# Nanobody design against a DUF424 domain-containing protein

Target sequence: MFSYNLFEQGSDRMLAVCDDDIIGKSFGTGDIEITVSEFYAGKKTGEKEILDIARRSTIINAVGNRIVNLLIKNGLVESSSVLDIGGVKHAQVVST

Starting nanobody, numbered sequentially along the chain: EVQLVESGGGLVQAGDSLRLSCTASGRIPRNPNMAWFRQAPGKEREFVSVILTYFGITDYADSVRGRFSISADSAKNTVYLQMNSLKPEDTAVYYCAVEGRESYVPRRSLGAYDHWGQGTQVTVSS

The predicted pose of the binder on its target:
């Protein structure tokens, strides 16, 4: 299960998505840190639906090992663009 | 090169309002986090508020939530901090900050921000 929110402005559609089991946790220390906040905490869904949503998004902001690996497997995220922040993967993809 | 210029600080009475402005110039990332931090004498610099400027997504420190409001004017590369119901505890130098890269997550930590203004003094007397 994954948790997500959608944000829209103009022609941009941003998917903020996380693994649902890390909501509320913080990763990293000091200067490099991410909190899995309400920004990610929204509707819950499975793999098939989240991939459809991601394909329709112009910006993908993902945190979590499961969601990031899924996006890599499906060609939506390049493995070279993934950050490891305190043991959790984070990826941002911008389509222009 | 990114430059940030704050304005709008001053001396006010408790309960008053004040509006700070921060104008960014130079090469600004698309949809950056722009944030306000503050530092009282002898204290660490602390987070006040952040806006993800393109989407208008905001966050606030608990100590100012409900009293302060952050907004942006993208046409002017300017963010504002409206400070209402000011308290003596709000006395500090207020700093504007911006991330040096594109980010789509509102961030509260100092280390997220690459560029800083010189600060503007806000003094709230009782």
């Amino acid at each position: 299960m994954f948790s997500y929110n959608l944000f829209e402005q103009g022609s941009d559609r941003m998917l903020a998505v996380c693994d649902d089991d890390i909501i509320g946790k913080s990763f990293g220390t000091g200067d490099i840190e991410i909190t899995v906040s309400e920004f990610y905490a929204g509707k819950k869904t499975g793999e098939k639906e989240i991939l459809d949503i991601a394909r329709r998004s112009t910006i993908i902001n993902a945190v979590g090992n499961r969601i990031v690996n899924l996006l890599i497997k499906n060609g939506l995220v390049e493995s070279s663009s993934v950050l490891d922040i305190g043991g959790v993967k984070h990826a941002q993809v911008v389509s222009t | 090169e990114v430059q940030l210029v704050e304005s709008g600080g001053g001396l006010v009475q408790a309960g008053d309002s004040l509006r700070l402005s921060c104008t960014a110039s130079g090469r600004i990332p698309r949809n950056p986090n722009m944030a306000w931090f503050r530092q009282a004498p002898g204290k660490e610099r602390e987070f006040v508020s952040v806006i993800l400027t393109y989407f208008g997504i905001t966050d606030y420190a608990d100590s100012v939530r409900g009293r302060f409001s952050i907004s942006a004017d993208s046409a002017k590369n300017t963010v504002y901090l409206q400070m209402n119901s000011l308290k003596p505890e709000d006395t500090a130098v207020y700093y504007c900050a911006v991330e040096g890269r594109e980010s789509y997550v509102p961030r509260r930590s100092l280390g997220a921000y690459d560029h800083w203004g010189q600060g503007t003094q806000v003094t709230v007397s009782s």

All structures and binding outcomes here are computed, not measured.

## Round 1: L52→Q, G111→K

Binder L52, in CDR2, only grazes target M14, and G111, in CDR3, only grazes target D31. Adding L52→Q and G111→K should make binding much tighter, and the variant becomes the incumbent.

K111 forms a salt bridge with target D31, while Q52 has no lasting contact. The new charge pair is the likelier cause, though neither swap is tried alone.

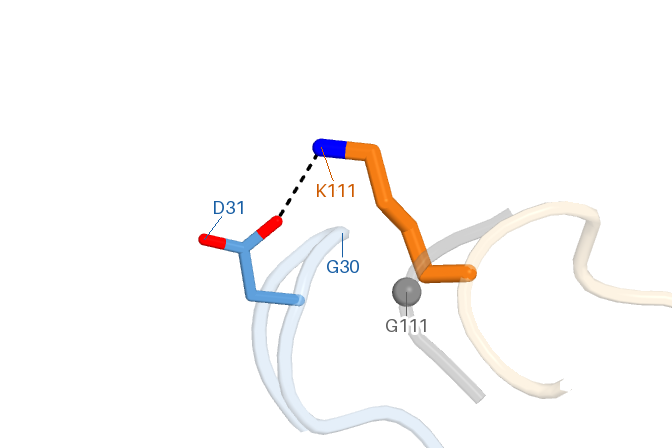
G111→K beside target G30 and D31, with the old side chain gray, the new one orange and target residues blue. Here and below, any dashes link polar atoms that lie close in one sampled model; a bond that most other predictions lack is treated as absent in the text.

## Round 2: Y54→H, F55→M

In CDR2, Y54 packs against and hydrogen-bonds to target Q9 and D12. F55 lies against target F7, E8, Q9, M14 and I59. With both swaps in place, the binder is predicted to fall far below the incumbent, which stays.

H54 keeps only the bond to target D12, and M55 no longer reaches target I59. Six-membered rings probably cover this strand surface better.

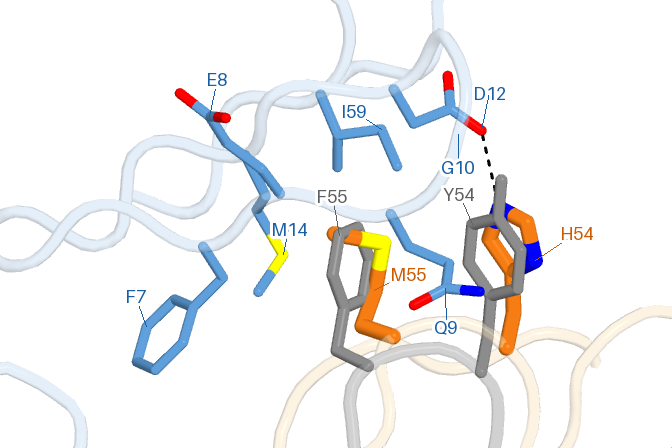
Y54→H and F55→M with target F7, Q9, D12, M14 and I59.

## Round 3: F55→Y, I57→F, K111→N

Binder F55 covers the patch around target M14, I57 touches target F7 and F39, and K111 pairs with target D31. The trio is likely a major setback and is dropped.

The complex cannot be modelled reliably. Added bulk in CDR2 or the lost charge could be responsible.

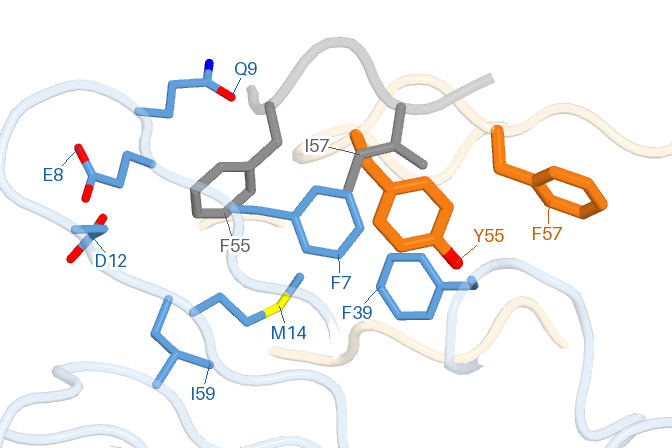
F55→Y and I57→F with target F7, M14, F39 and I59.

## Round 4: Y104→F, R107→L

In CDR3, Y104 rests against target M14, I59 and V94, while R107 brushes target E33 and H90. The forecast for this pair: probably a neutral change. The incumbent stands.

F104 keeps that packing and makes a backbone hydrogen bond to target Q92, while L107 has no stable contact. The tyrosine hydroxyl appears dispensable on this hydrophobic patch.

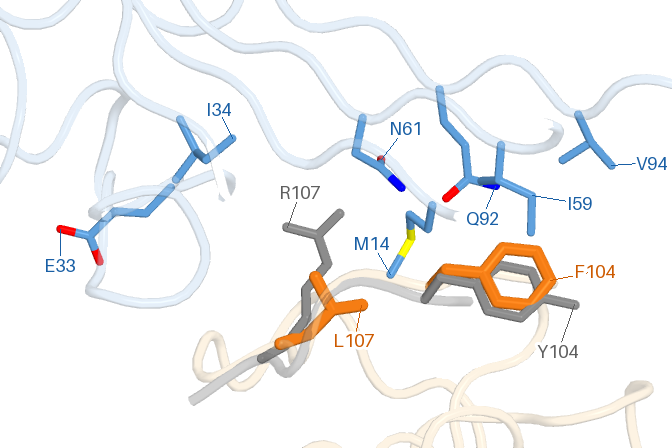
Y104→F and R107→L with target M14, E33, I59, Q92 and V94.

## Round 5: Y54→S, V105→F

Binder Y54 holds target Q9 and D12, and V105 sits against target F39 and N61. Making these swaps should weaken binding sharply, so neither is kept.

No dependable pose emerges. Serine gives up the ring and its reach, while phenylalanine may crowd the valine's site.

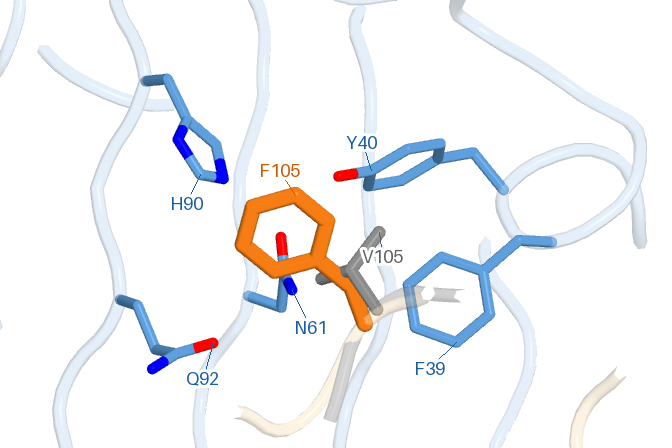
V105→F with target F39, Y40 and N61.

## Round 6: Y54→F, V105→Y

The same binder positions change: Y54, on target Q9 and D12, and V105, on target F39 and N61. So modified, the binder is expected to trail the incumbent badly and is discarded.

Again the placement is uncertain. F54 retains a ring, so the missing hydroxyl or the bulk at 105 may be the problem.

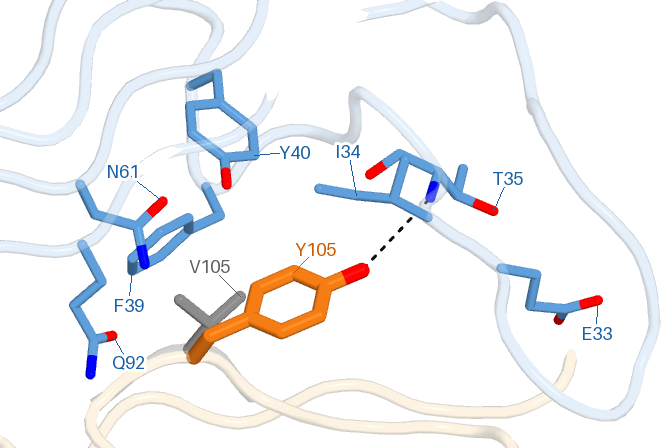
V105→Y with target F39, Y40 and N61.

## Round 7: S103→N, R107→L, L110→R

In CDR3, S103 and L110 have no consistent target contact, and R107 skims target E33 and H90. Together the swaps are likely an improvement, and all enter the incumbent.

N103 just reaches target Q92, while L107 and R110 hold nothing steadily. The contacts do not explain the gain.

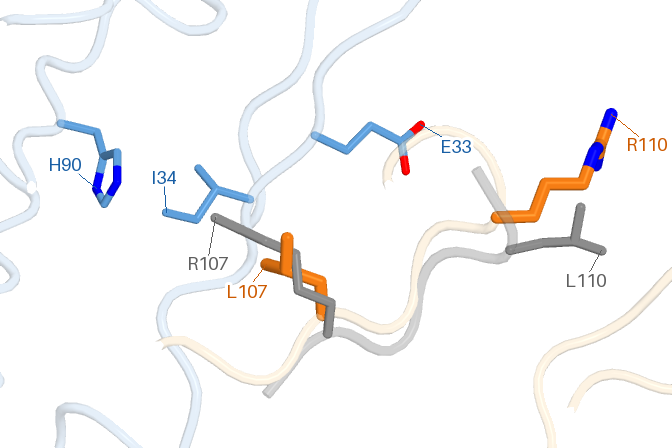
R107→L and L110→R with target E33, I34 and H90.

## Round 8: I57→F, Y104→F

Binder I57 touches target F7 and F39. Y104 covers target M14, I59 and V94, with a backbone hydrogen bond to target Q92. The prediction: probably a much worse binder, leaving the incumbent unchanged.

F57 adds target M14, F104 trades target V94 for packing against Q92, and other contacts appear, so the contacts do not account for the drop. Since Y104→F belonged to a neutral pair in round 4, suspicion leans toward the ring at 57.

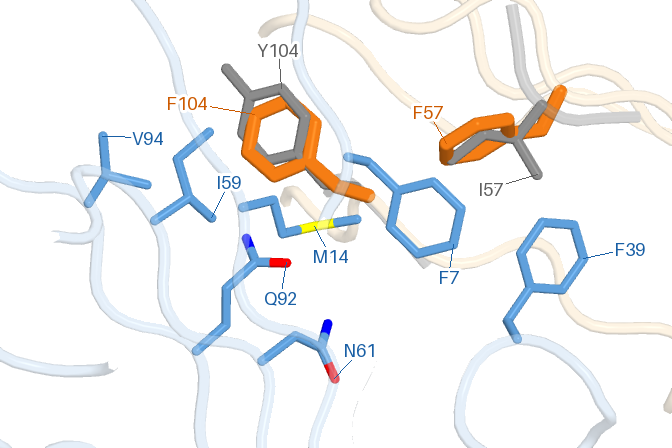
I57→F and Y104→F with target F7, M14, F39, I59 and Q92.

## Round 9: Y54→S, Y104→M

Binder Y54 grips target Q9 and D12, while Y104 covers target M14, I59 and V94. Introducing these swaps should make binding far weaker, and both are set aside.

The model finds no trustworthy arrangement, perhaps because both loops lose an aromatic anchor at once.

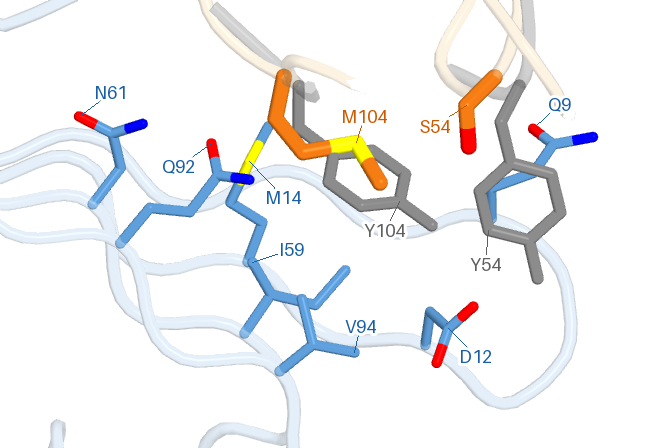
Y54→S and Y104→M with target Q9, D12, M14, I59 and V94.

## Round 10: I57→T, R101→S

Binder I57 leans on target F7 and F39, and R101, in CDR3, has no regular contact. With these swaps, the binder is predicted to roughly match the incumbent, which is retained.

T57, branched like isoleucine, keeps both contacts, and S101 stays unengaged. The pose shifts: binder Y104 leaves target M14 and I59, while P106 gains target I34 and I85. These changes may cancel.

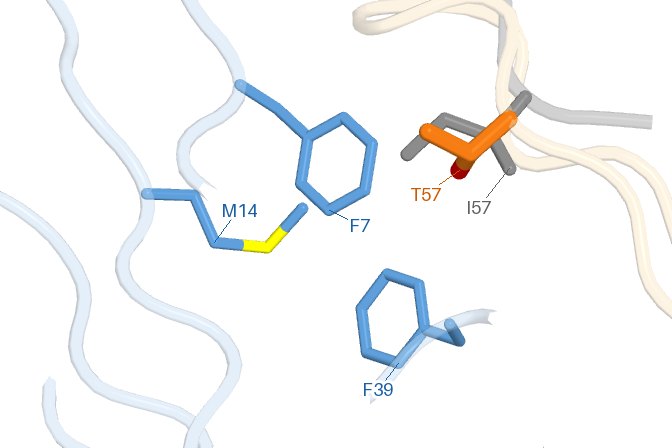
I57→T with target F7, M14 and F39.

## Round 11: E102→Q, P106→E

In CDR3, E102 makes a backbone hydrogen bond to target Q92, and P106 lies against target F39. The pair is likely a large step backward and is not carried on.

The binder moves, Q102 loses the bond, and E106 only brushes target I34 and H90. Binder Y104 also leaves target V94, and V105 leaves target F39. Proline may supply rigidity and a nonpolar surface that glutamate lacks.

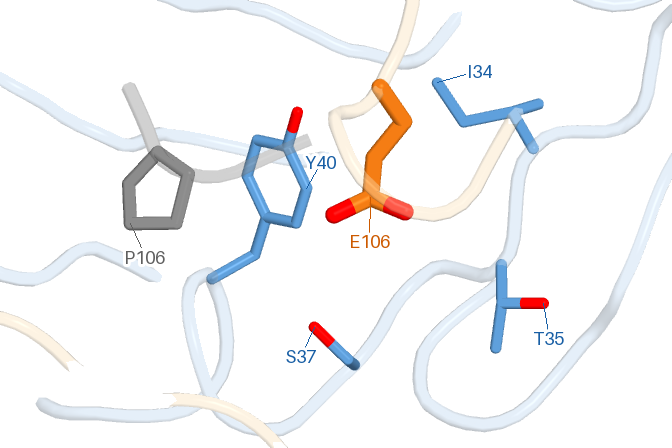
P106→E with target I34, T35, S37 and Y40, the old binder overlaid on the new pose.

## Round 12: I57→V, V105→T

Binder I57 contacts target F7 and F39, and V105 contacts target F39 and N61. The outlook for these swaps: probably a worse binder. The incumbent remains.

V57 keeps its partners. T105 exchanges packing for hydrogen bonds to target N61 and Q92, and binder E102 loses its bond to Q92. The new bonds may not repay the cost of burying a hydroxyl.

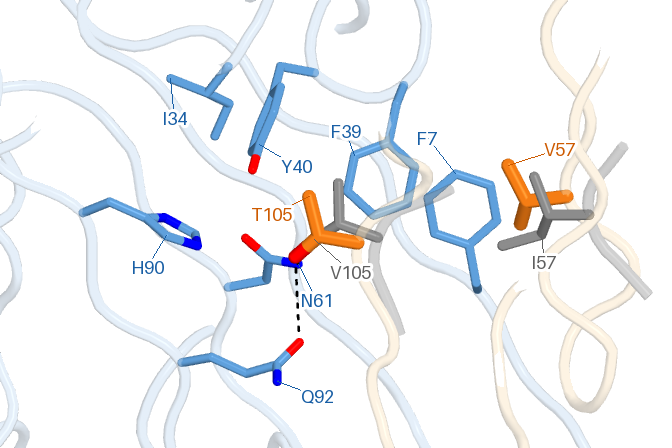
I57→V and V105→T with target F7, F39, N61 and Q92.

## Round 13: Y54→N, E102→L, Y104→H

Binder Y54 engages target Q9 and D12. E102 and Y104 bond through the backbone to target Q92, and Y104 also covers target M14, I59 and V94. Adding these swaps should weaken binding greatly, so they are dropped.

In a shifted pose, N54 keeps only a bond to target D12, L102 disengages, and H104 moves to target S81, H90 and Q92. Binder V105 and P106 both leave target F39. The lost hydrophobic cover plausibly outweighs the new contacts.

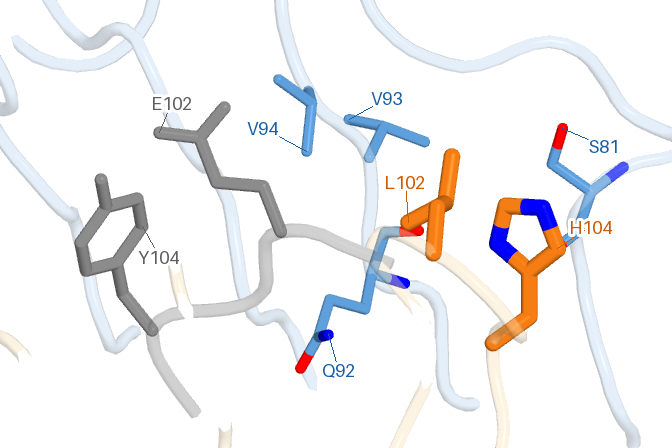
E102→L and Y104→H with target S81, Q92 and V94, the old binder superposed on the new pose.

## Round 14: N103→Y, Y104→K

Binder N103 has only a glancing contact with target Q92, while Y104 covers target M14, I59 and V94. With both swaps, the binder is predicted to outperform the incumbent and replaces it.

The pose shifts, and Y103 packs against target I59, Q92 and V94, while K104 merely grazes target L83. Binder V105 moves from target F39 and N61 to L83. Y103 seems to inherit the old tyrosine's job, suggesting that the patch wants a ring, which either position can supply.

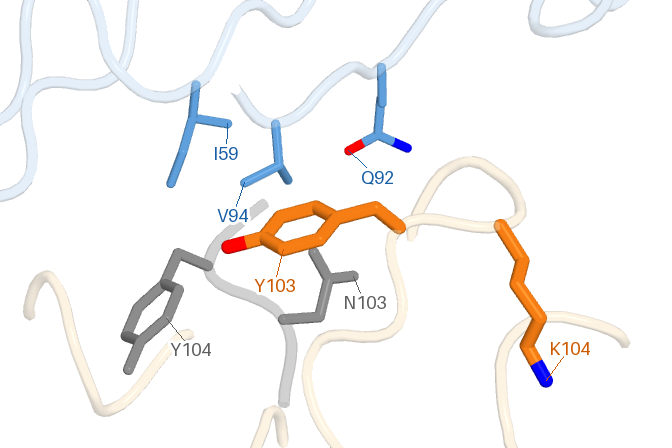
N103→Y and Y104→K with target I59, Q92 and V94, the old binder overlaid on the new pose.

## Round 15: Y54→T, I57→L

Binder Y54 packs and hydrogen-bonds at target Q9 and D12, and I57 touches target F7 and F39. This pair is likely a severe setback, and the incumbent holds.

L57 preserves its contacts, but T54 hardly reaches its partners, and binder Y103 loses its packing. Loosening CDR2 may unseat CDR3 too.

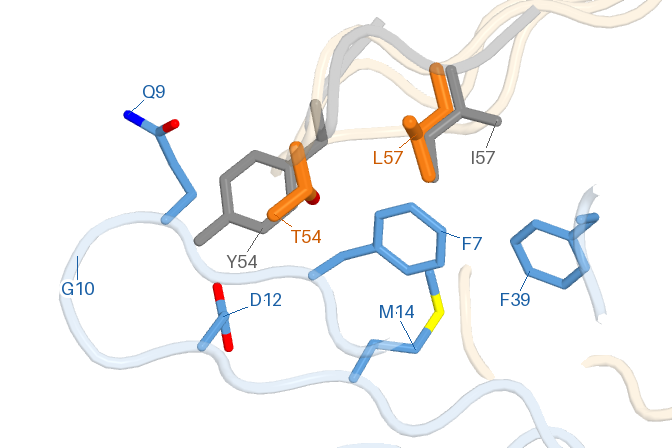
Y54→T and I57→L with target F7, Q9, D12 and F39.

## Round 16: I57→L, Y103→A

Binder I57 meets target F7 and F39, while Y103 covers target I59, Q92 and V94. The computed verdict: probably a far worse binder, so neither swap is adopted.

No reliable pose results. Alanine would leave the hydrophobic patch bare, though L57 may share the blame.

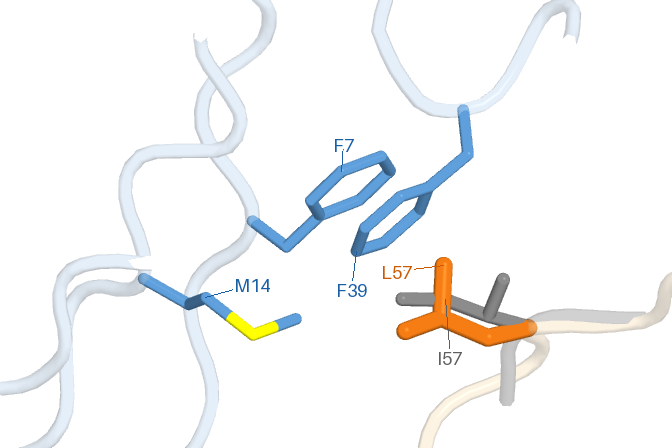
I57→L with target F7, M14 and F39, the variant superposed on the earlier design's pose.

## The resulting design

The best design comes from round 14 and carries L52→Q, S103→Y, Y104→K, R107→L, L110→R and G111→K. It is predicted to bind far better than the start, with a confidently modelled interface.

Final sequence: EVQLVESGGGLVQAGDSLRLSCTASGRIPRNPNMAWFRQAPGKEREFVSVIQTYFGITDYADSVRGRFSISADSAKNTVYLQMNSLKPEDTAVYYCAVEGREYKVPLRSRKAYDHWGQGTQVTVSS

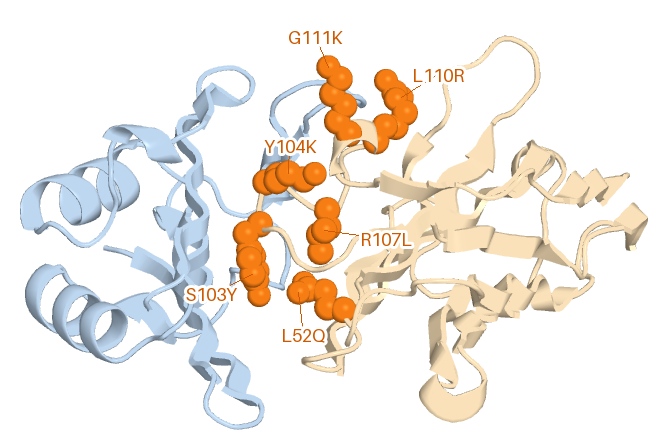
The whole final complex, with the target pale blue, the binder pale orange and side chains that differ from the start as orange spheres.

## What this target wants

In CDR2, the predictions favor tyrosine at 54, packing and hydrogen-bonding at target Q9 and D12, and phenylalanine at 55, spanning target F7, M14 and I59. Position 57 suits a compact branched side chain against target F7 and F39: isoleucine, or perhaps threonine.

In CDR3, they favor an aromatic ring over target I59 and V94, best supplied here by Y103. Small nonpolar residues follow, with binder V105 on target L83 and P106 on target E33, I34, I85 and H90. Binder R108 and S109 line target I32 to T35. Positive charge near target D31 also looks useful. In the final model, binder R110 makes that salt bridge, while K111 packs alongside and both hydrogen-bond backbone to backbone with the target loop.

The predictions discourage replacing Y54 or F55, stripping the CDR3 ring, placing phenylalanine or leucine at 57, putting a ring or hydroxyl at 105, and charging 106. Every swap comes with at least one other, so these single-position preferences remain inferences.